A minibinder against a Thermomonospora subtilisin inhibitor domain-containing protein

The binder covered a surface of β-strands and adjoining loops on its target, a subtilisin inhibitor domain-containing protein from Thermomonospora. Valine, leucine and isoleucine side chains lay there alongside tryptophans and several arginines. The starting design was a 64-residue chain that met this surface with an N-terminal loop and two helices. Binding was never measured, and all structures and outcomes here came from a structure prediction model.

Target sequence: MSTLTVRLLTGAALTASLLSALPAAPAAAVDTVLRLTITEPAPTGARMVVLTCDPAGGTHPRAAAACADLTRTGGRIVRGRSNAACTREYWPATGRAVGLWRGRIVRWSRTYSNLCELRAHTGAVFRF

Starting design: DEFIPDSGSGGAVFKKLLRIFKELYRTSDAATQERTKRIFRKKMIKYKGDPAEVDAEKAEVLAQ

Modelled complex:
């Protein structure tokens, strides 16, 4: 009596979530946006770029090199002076940096005797 | 001198962040403006705690 055969469908859908071996997430992008200004006496005047890092970008013409310099120094704007041969011309160049480097507030300004000296002390950061 | 410590009242740090944000935003292209908004919002929330308040303050400072 009673011939109800229950057919068990053995289709276990293995949702094998392949935990695809996602490449390790790169080190979390840190917050970097800096406004960089060079000011020289009239008629030269001022110029300004924005630098972003990780990825390198903004309006800085050498953004990748500038970001690399900041990584090497741990965010310090001034590094050891290069051995660049600068003239002794006095045409003062003031560098200014304002913003965030990897979430840390940056506010820096320094005047050098000329632009060559500013760049000798700051590498690619002020090479624009 | 390159890094301003996060010492002092949270209100003083927040005001400093607003001033820096305004300065950067007004001198950036559209793509950098969007990145600047996100970066500064994230930092500012640590000091205000209320995202809606942060957004209102950012809008107010840009209207000046």
């Amino acid at each position: 009596m009673s011939t109800l055969t229950v057919r068990l469908l053995t289709g276990a859908a293995l949702t094998a979530s392949l935990l695809s071996a996602l490449p390790a997430a790169p080190a979390a992008a840190v917050d970097t946006v800096l406004r960089l200004t060079i000011t020289e006496p009239a008629p030269t005047g001022a110029r300004m770029v924005v630098l972003t890092c990780d990825p390198a970008g903004g309006t800085h013409p050498r953004a990748a090199a500038a970001c690399a310099d900041l990584t090497r120094t741990g965010g310090r704007i001034v590094r050891g002076r290069s051995n660049a041969a600068c003239t002794r011309e006095y045409w003062p160049a003031t560098g200014r940096a304002v913003g965030l480097w990897r979430g840390r507030i940056v506010r820096w300004s320094r005047t050098y005797s000329n632009l060559c000296e500013l760049r000798a002390h700051t590498g690619a950061v002020f090479r624009f | 001198d390159e890094f301003i410590p996060d010492s002092g009242s949270g209100g003083a740090v927040f005001k400093k962040l607003l001033r820096i944000f305004k300065e950067l935003y007004r001198t950036s292209d559209a793509a950098t403006q969007e990145r600047t908004k996100r970066i500064f919002r994230k930092k500012m929330i640590k000091y205000k705690g209320d995202p809606a308040e942060v957004d209102a303050e950012k809008a107010e400072v840009l209207a000046q």

Candidate 1. I4V and I39W together greatly reduced predicted binding. Binder Ile4 had paired its backbone with target Ile105, and Ile39 in helix 2 had rested against target Asp31 and Val33. The candidate could not be placed reliably, so the role of each substitution was unclear. The starting sequence remained the working design.

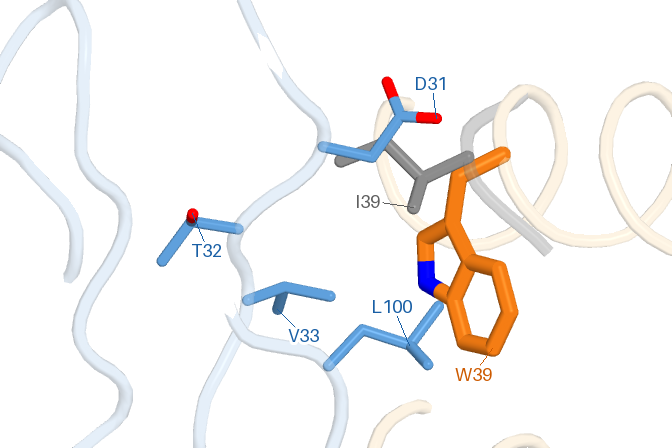
I39W overlaid on the earlier pose, with the old side chain gray, the new one orange, and target Asp31, Val33 and Leu100 blue. The close-ups each come from a single predicted structure, whose polar contacts are dashed; the text follows the consensus of the predictions, so the two can differ.

Candidate 2. With I4S, T36L and F40M, the modelled interface deteriorated. Binder Ser4 kept the backbone hydrogen bond but lost the packing against target Ile105 and Arg107. In helix 2, Leu36 settled against target Val33, while Met40 left it and held only Leu100. Lost nonpolar contact may have outweighed the gains.

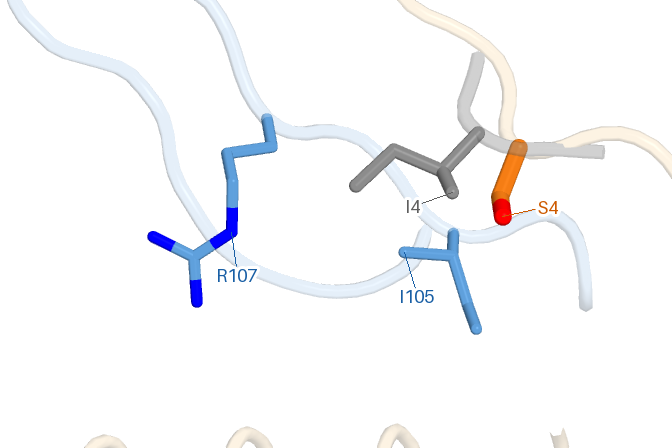
I4S beside target Ile105 and Arg107.

Candidate 3. L17F and E23D, both in helix 1, decreased predicted affinity. Phe17 added contact with target Leu100, but the shorter Asp23 lost the salt bridge to target Arg96 and the packing against Arg35, although it still paired with Arg35's charge. Neither substitution was tested alone.

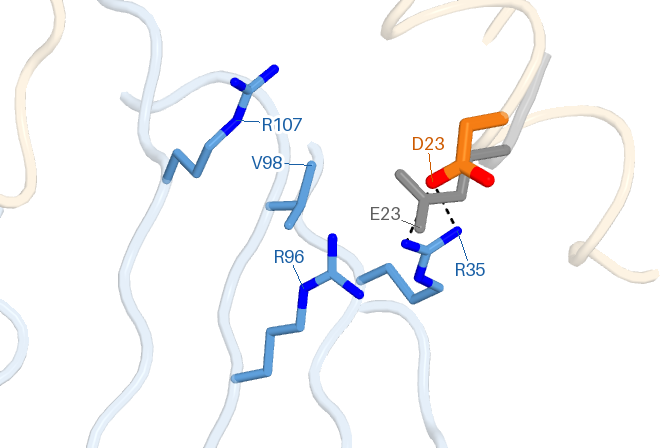
E23D with target Arg35, Arg96 and Val98.

Candidate 4. A31K left predicted binding essentially unchanged and was not kept. Neither alanine nor lysine at this helix 2 position made lasting contact with the target.

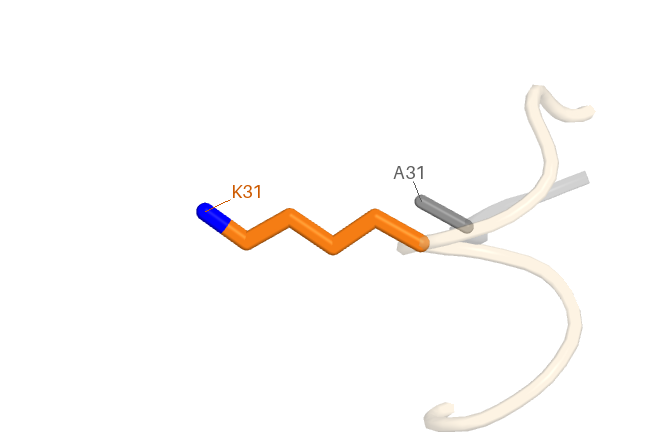
A31K, with no target residue near enough to be drawn.

Candidate 5. I20P was expected to hurt binding. Binder Ile20 had lain against target Val98, and with proline the model found no dependable binding position. Proline lacks the amide hydrogen that a helix uses for bonding, so it probably disturbed helix 1.

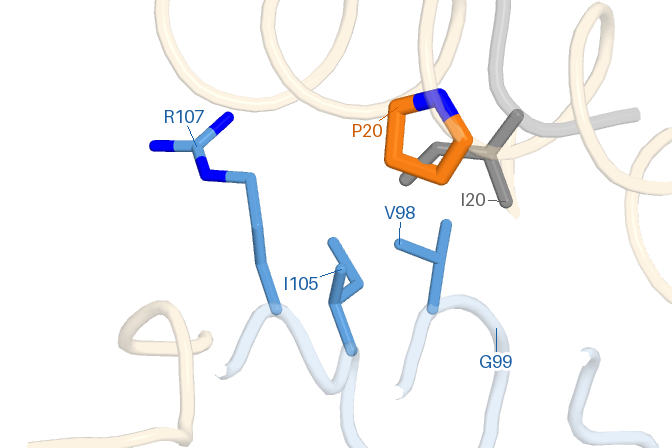
I20P near target Val98, Gly99 and Ile105.

Candidate 6. Combining D6L, K16I and L24W reduced predicted binding. Binder Asp6 had only grazed target Ile105, Lys16 had no regular partner, and Leu24 in helix 1 had sat against target Val33 and Arg35. Tryptophan may have crowded that site, but the candidate's placement was too uncertain to tell.

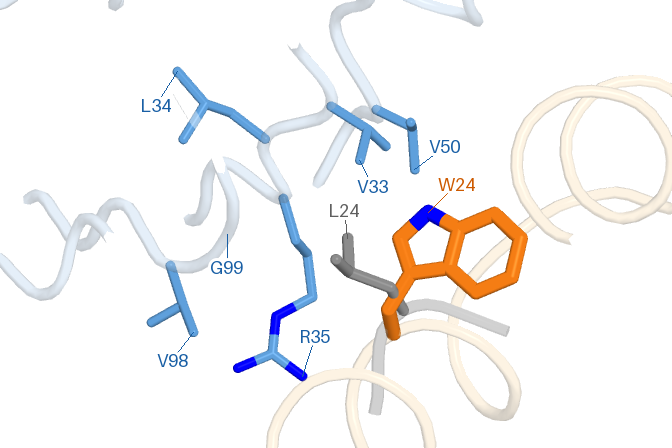
L24W among target Val33, Arg35 and Val98.

Candidate 7. After F3M and L24D, predicted affinity decreased sharply, and no trustworthy pose emerged. Binder Phe3, in the N-terminal loop, had nestled among target Gly75, Trp101, Arg104 and Val106. Removing that ring or bringing a charge next to target Val33 could each have been costly.

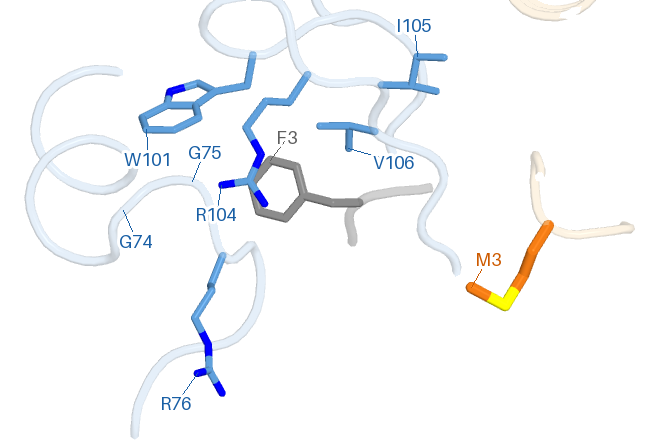
F3M overlaid on the earlier pose, with target Gly75, Trp101, Arg104 and Val106.

Candidate 8. The loop substitutions E2W, S28F and D29Q made the modelled interface deteriorate severely. Binder Glu2 had hydrogen-bonded to the backbone of target Ile77 and Arg107, whereas Ser28 and Asp29 had scarcely reached the target. That made E2W a plausible cause, although no reliable complex was available to check.

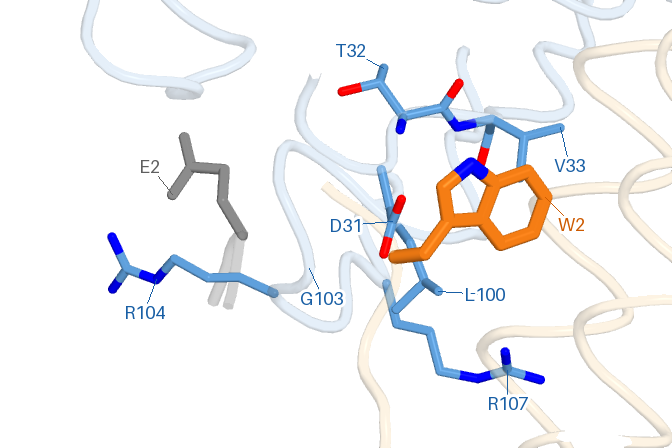
E2W overlaid on the earlier pose, with target residues including Arg104 and Arg107.

Candidate 9. D6E greatly improved predicted binding. Where Asp6 in the binder's N-terminal loop had merely brushed target Ile105, Glu6 leaned on it and hydrogen-bonded to its backbone. The charge was the same, so the extra methylene probably supplied useful reach. This became the working design.

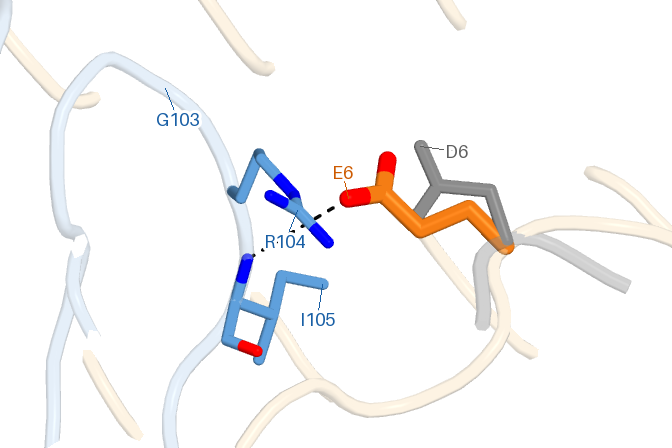
D6E beside target Gly103, Arg104 and Ile105.

Candidate 10. With I4V, T27A and R35I, predicted affinity increased. Binder Val4 kept its hold on target Ile105 but left Arg107, and Ala27 in helix 1 rested more firmly against target Arg35. In helix 2, Ile35 gave up hydrogen bonds to target Thr52 and Cys53. The contacts did not clearly explain the gain, and all three substitutions were carried forward.

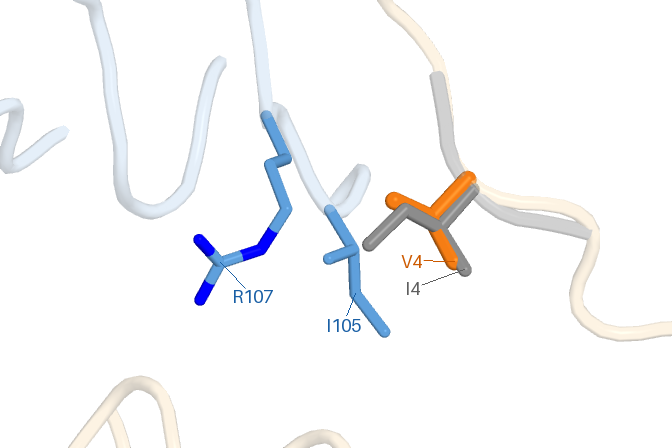
I4V next to target Ile105 and Arg107.

Candidate 11. A12E and L24V improved the modelled interface, and both entered the working design. Binder position 12 stayed clear of the target. Val24 retained target Val33 and Val98 while releasing Arg35 and Gly99, and helix 2 gained contacts with target Gly99, Leu100 and Ile105. The smaller side chain may have let that helix settle closer.

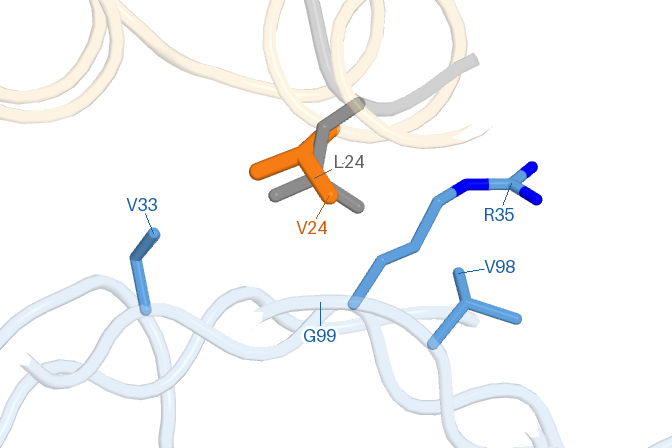
L24V among target Val33, Arg35, Val98 and Gly99.

Candidate 12. V24F with K42Q was expected to hurt binding badly. Phe24 touched more of the target, but binder Glu23 lost its salt bridge to target Arg35, and Gln42 in helix 2 could not replace the lysine's bridge to target Asp31. Crowding, lost charge pairing or both may have been responsible.

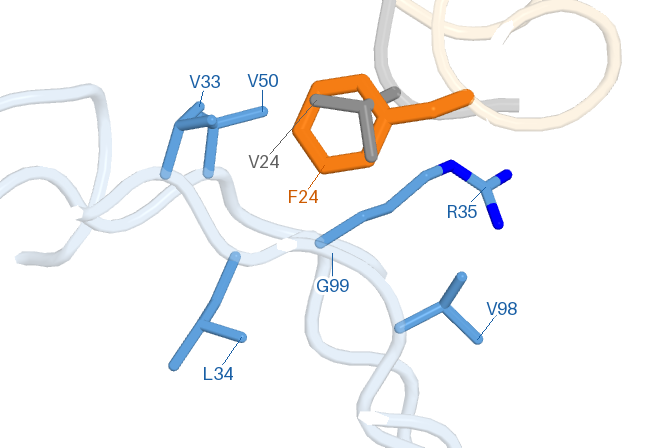
V24F with target Val33, Leu34, Arg35 and Val98.

Candidate 13. V4I, I35R and G49P reduced predicted binding. Binder Ile4 regained target Arg107, binder Arg35 hydrogen-bonded to target Thr52, Cys53 and Pro55, and loop residue Pro49 had no steady partner. Meanwhile, some packing against target Val98, Gly99 and Leu100 was lost, which the new polar contacts perhaps could not repay.

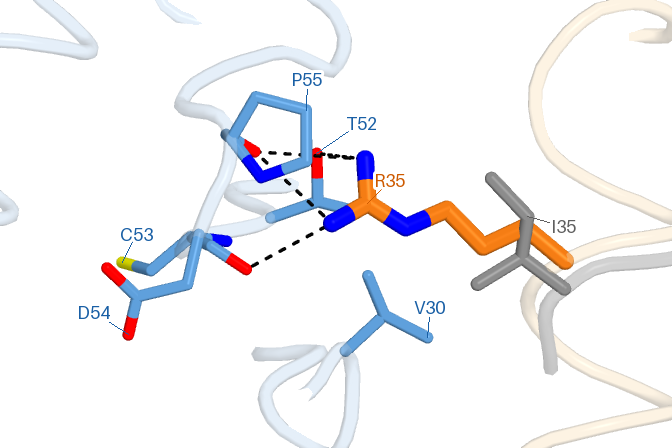
I35R near target Val30, Thr52, Cys53 and Pro55.

Candidate 14. V4I alone made little difference to predicted affinity, so Val4 stayed. Isoleucine kept the interactions with target Ile105 and added contact with Arg107. Either β-branched residue seemed to serve, suggesting that the losses in candidates 1 and 13 involved their other substitutions.

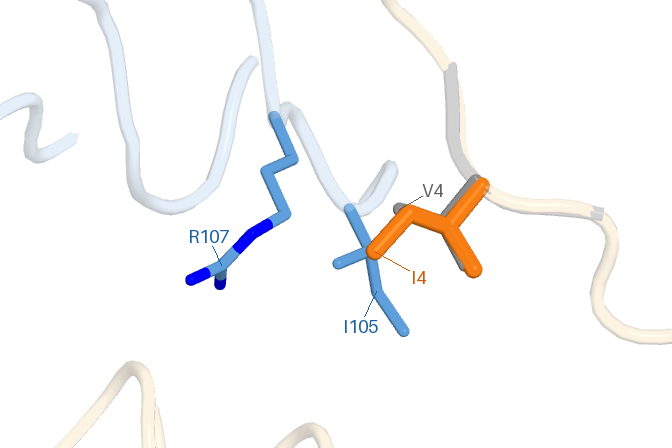
V4I beside target Ile105 and Arg107.

Candidate 15. With E2D, I20A and E23G, predicted binding was about the same, and none was kept. Binder Asp2 preserved the hydrogen bonds to target Ile77 and Arg107. Ala20 hardly reached target Val98, and Gly23 lost the salt bridges to target Arg35 and Arg96. The contacts did not explain why these losses were tolerated.

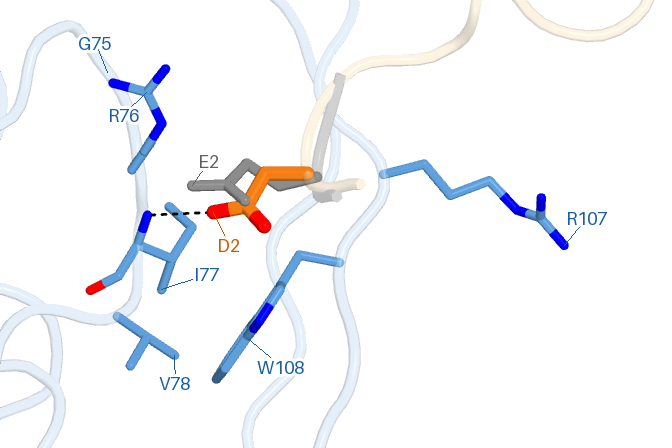
E2D with target Arg76, Ile77, Arg107 and Trp108.

Candidate 16. V4I, P5D and V24L decreased predicted affinity. Ile4 again reached target Arg107, and Asp5 stayed off the interface. Leu24 regained target Arg35 and Gly99, while binder Ile39 and Phe40 lost target Leu100 and Gly99, respectively. This fitted the idea that bulk at position 24 held helix 2 away, though losing the loop's proline could also have mattered.

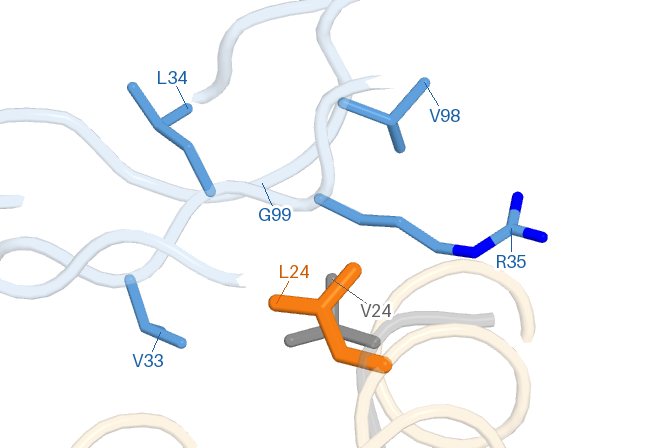
V24L among target Val33, Arg35, Val98 and Gly99.

Candidate 17. F3Y caused the modelled interface to deteriorate. Tyr3 left the site formed by target Gly75, Trp101, Arg104 and Val106 and only skimmed Arg76 and Trp108. Neighbouring binder Glu2 lost its hydrogen bonds as well. The added hydroxyl probably suited that site poorly and displaced the loop.

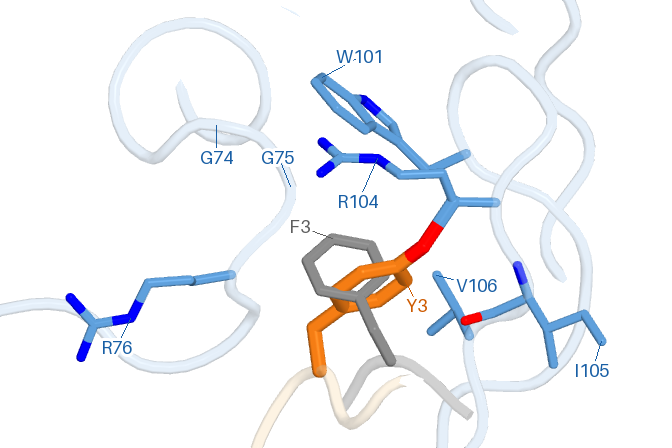
F3Y with target Gly75, Trp101, Arg104 and Val106.

Candidate 18. E23N was expected neither to help nor to hurt appreciably, and was not adopted. Asn23 exchanged the salt bridges to target Arg35 and Arg96 for hydrogen bonding and packing with Arg35. As in candidate 15, a negative charge here appeared dispensable.

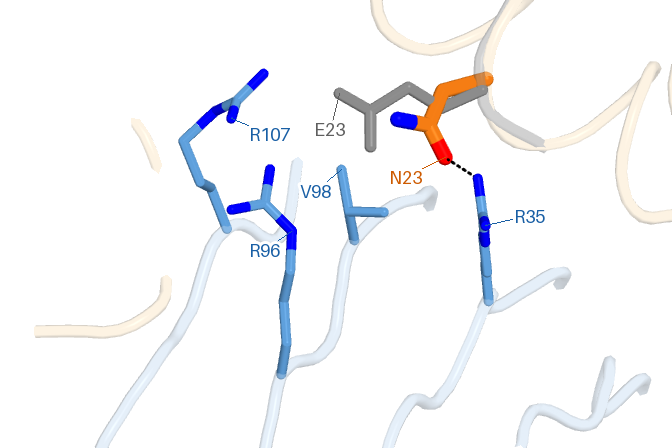
E23N beside target Arg35, Arg96 and Val98.

Candidate 19. I20V, A27N and R38L together reduced predicted binding. Val20 kept target Val98 and Gly99 and added Arg107, Asn27 lost alanine's close fit against target Arg35 and Met48, and Leu38 shed only marginal contacts. Helix 2 also lost some packing against target Leu100 and Ile105. No single substitution could be held responsible.

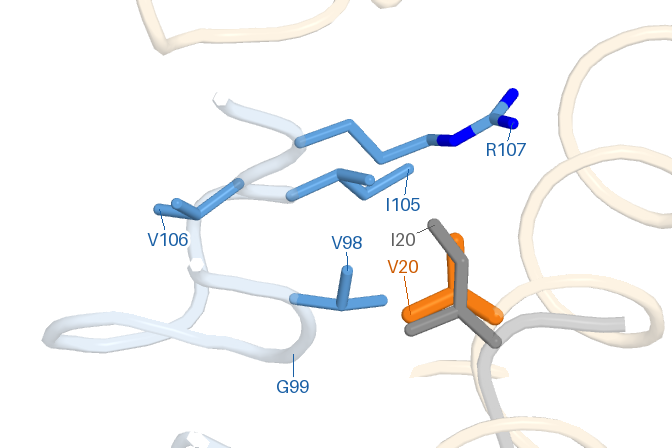
I20V near target Val98, Gly99 and Arg107.

The best design overall was candidate 11, which carried I4V, D6E, A12E, L24V, T27A and R35I. Its interface was modelled with confidence, and its predicted binding was greatly improved over the start.

Final sequence: DEFVPESGSGGEVFKKLLRIFKEVYRASDAATQEITKRIFRKKMIKYKGDPAEVDAEKAEVLAQ

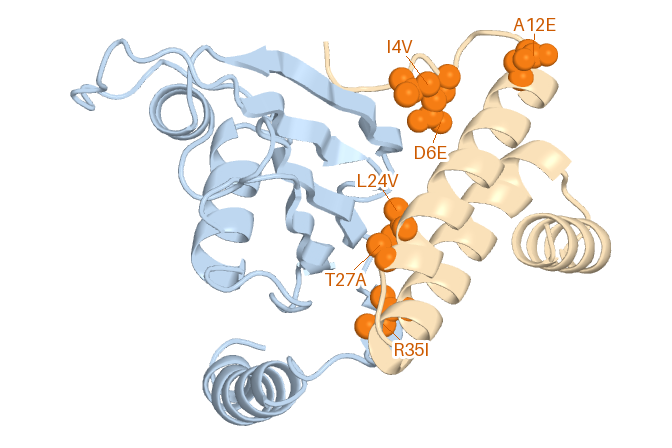
The final complex, with the target pale blue, the binder pale orange and side chains that differ from the start as orange spheres.

The predictions favored an N-terminal binder loop whose backbone paired with target Ile105 and Arg107. That loop did best with phenylalanine at position 3, valine or isoleucine at 4, and glutamate at 6, the only gain traced to a single substitution. Either acidic residue at position 2 could bond to the backbone of target Ile77.

On the binder's helices, the favored arrangement put nonpolar Leu17, Ile20, Val24, Ile35, Ile39 and Phe40 over target Val30, Val33, Val98, Leu100 and Ile105. Small Ala27 fitted against target Arg35, Lys42 paired with target Asp31, and Lys43 bonded to the backbone of target Gly103, while position 23 did not need its charge. Most of these preferences rested on combined substitutions and were therefore less certain. The predictions argued against tyrosine at position 3 and proline at 20 and, more tentatively, against bulky or charged residues at 24 and tryptophan at 39.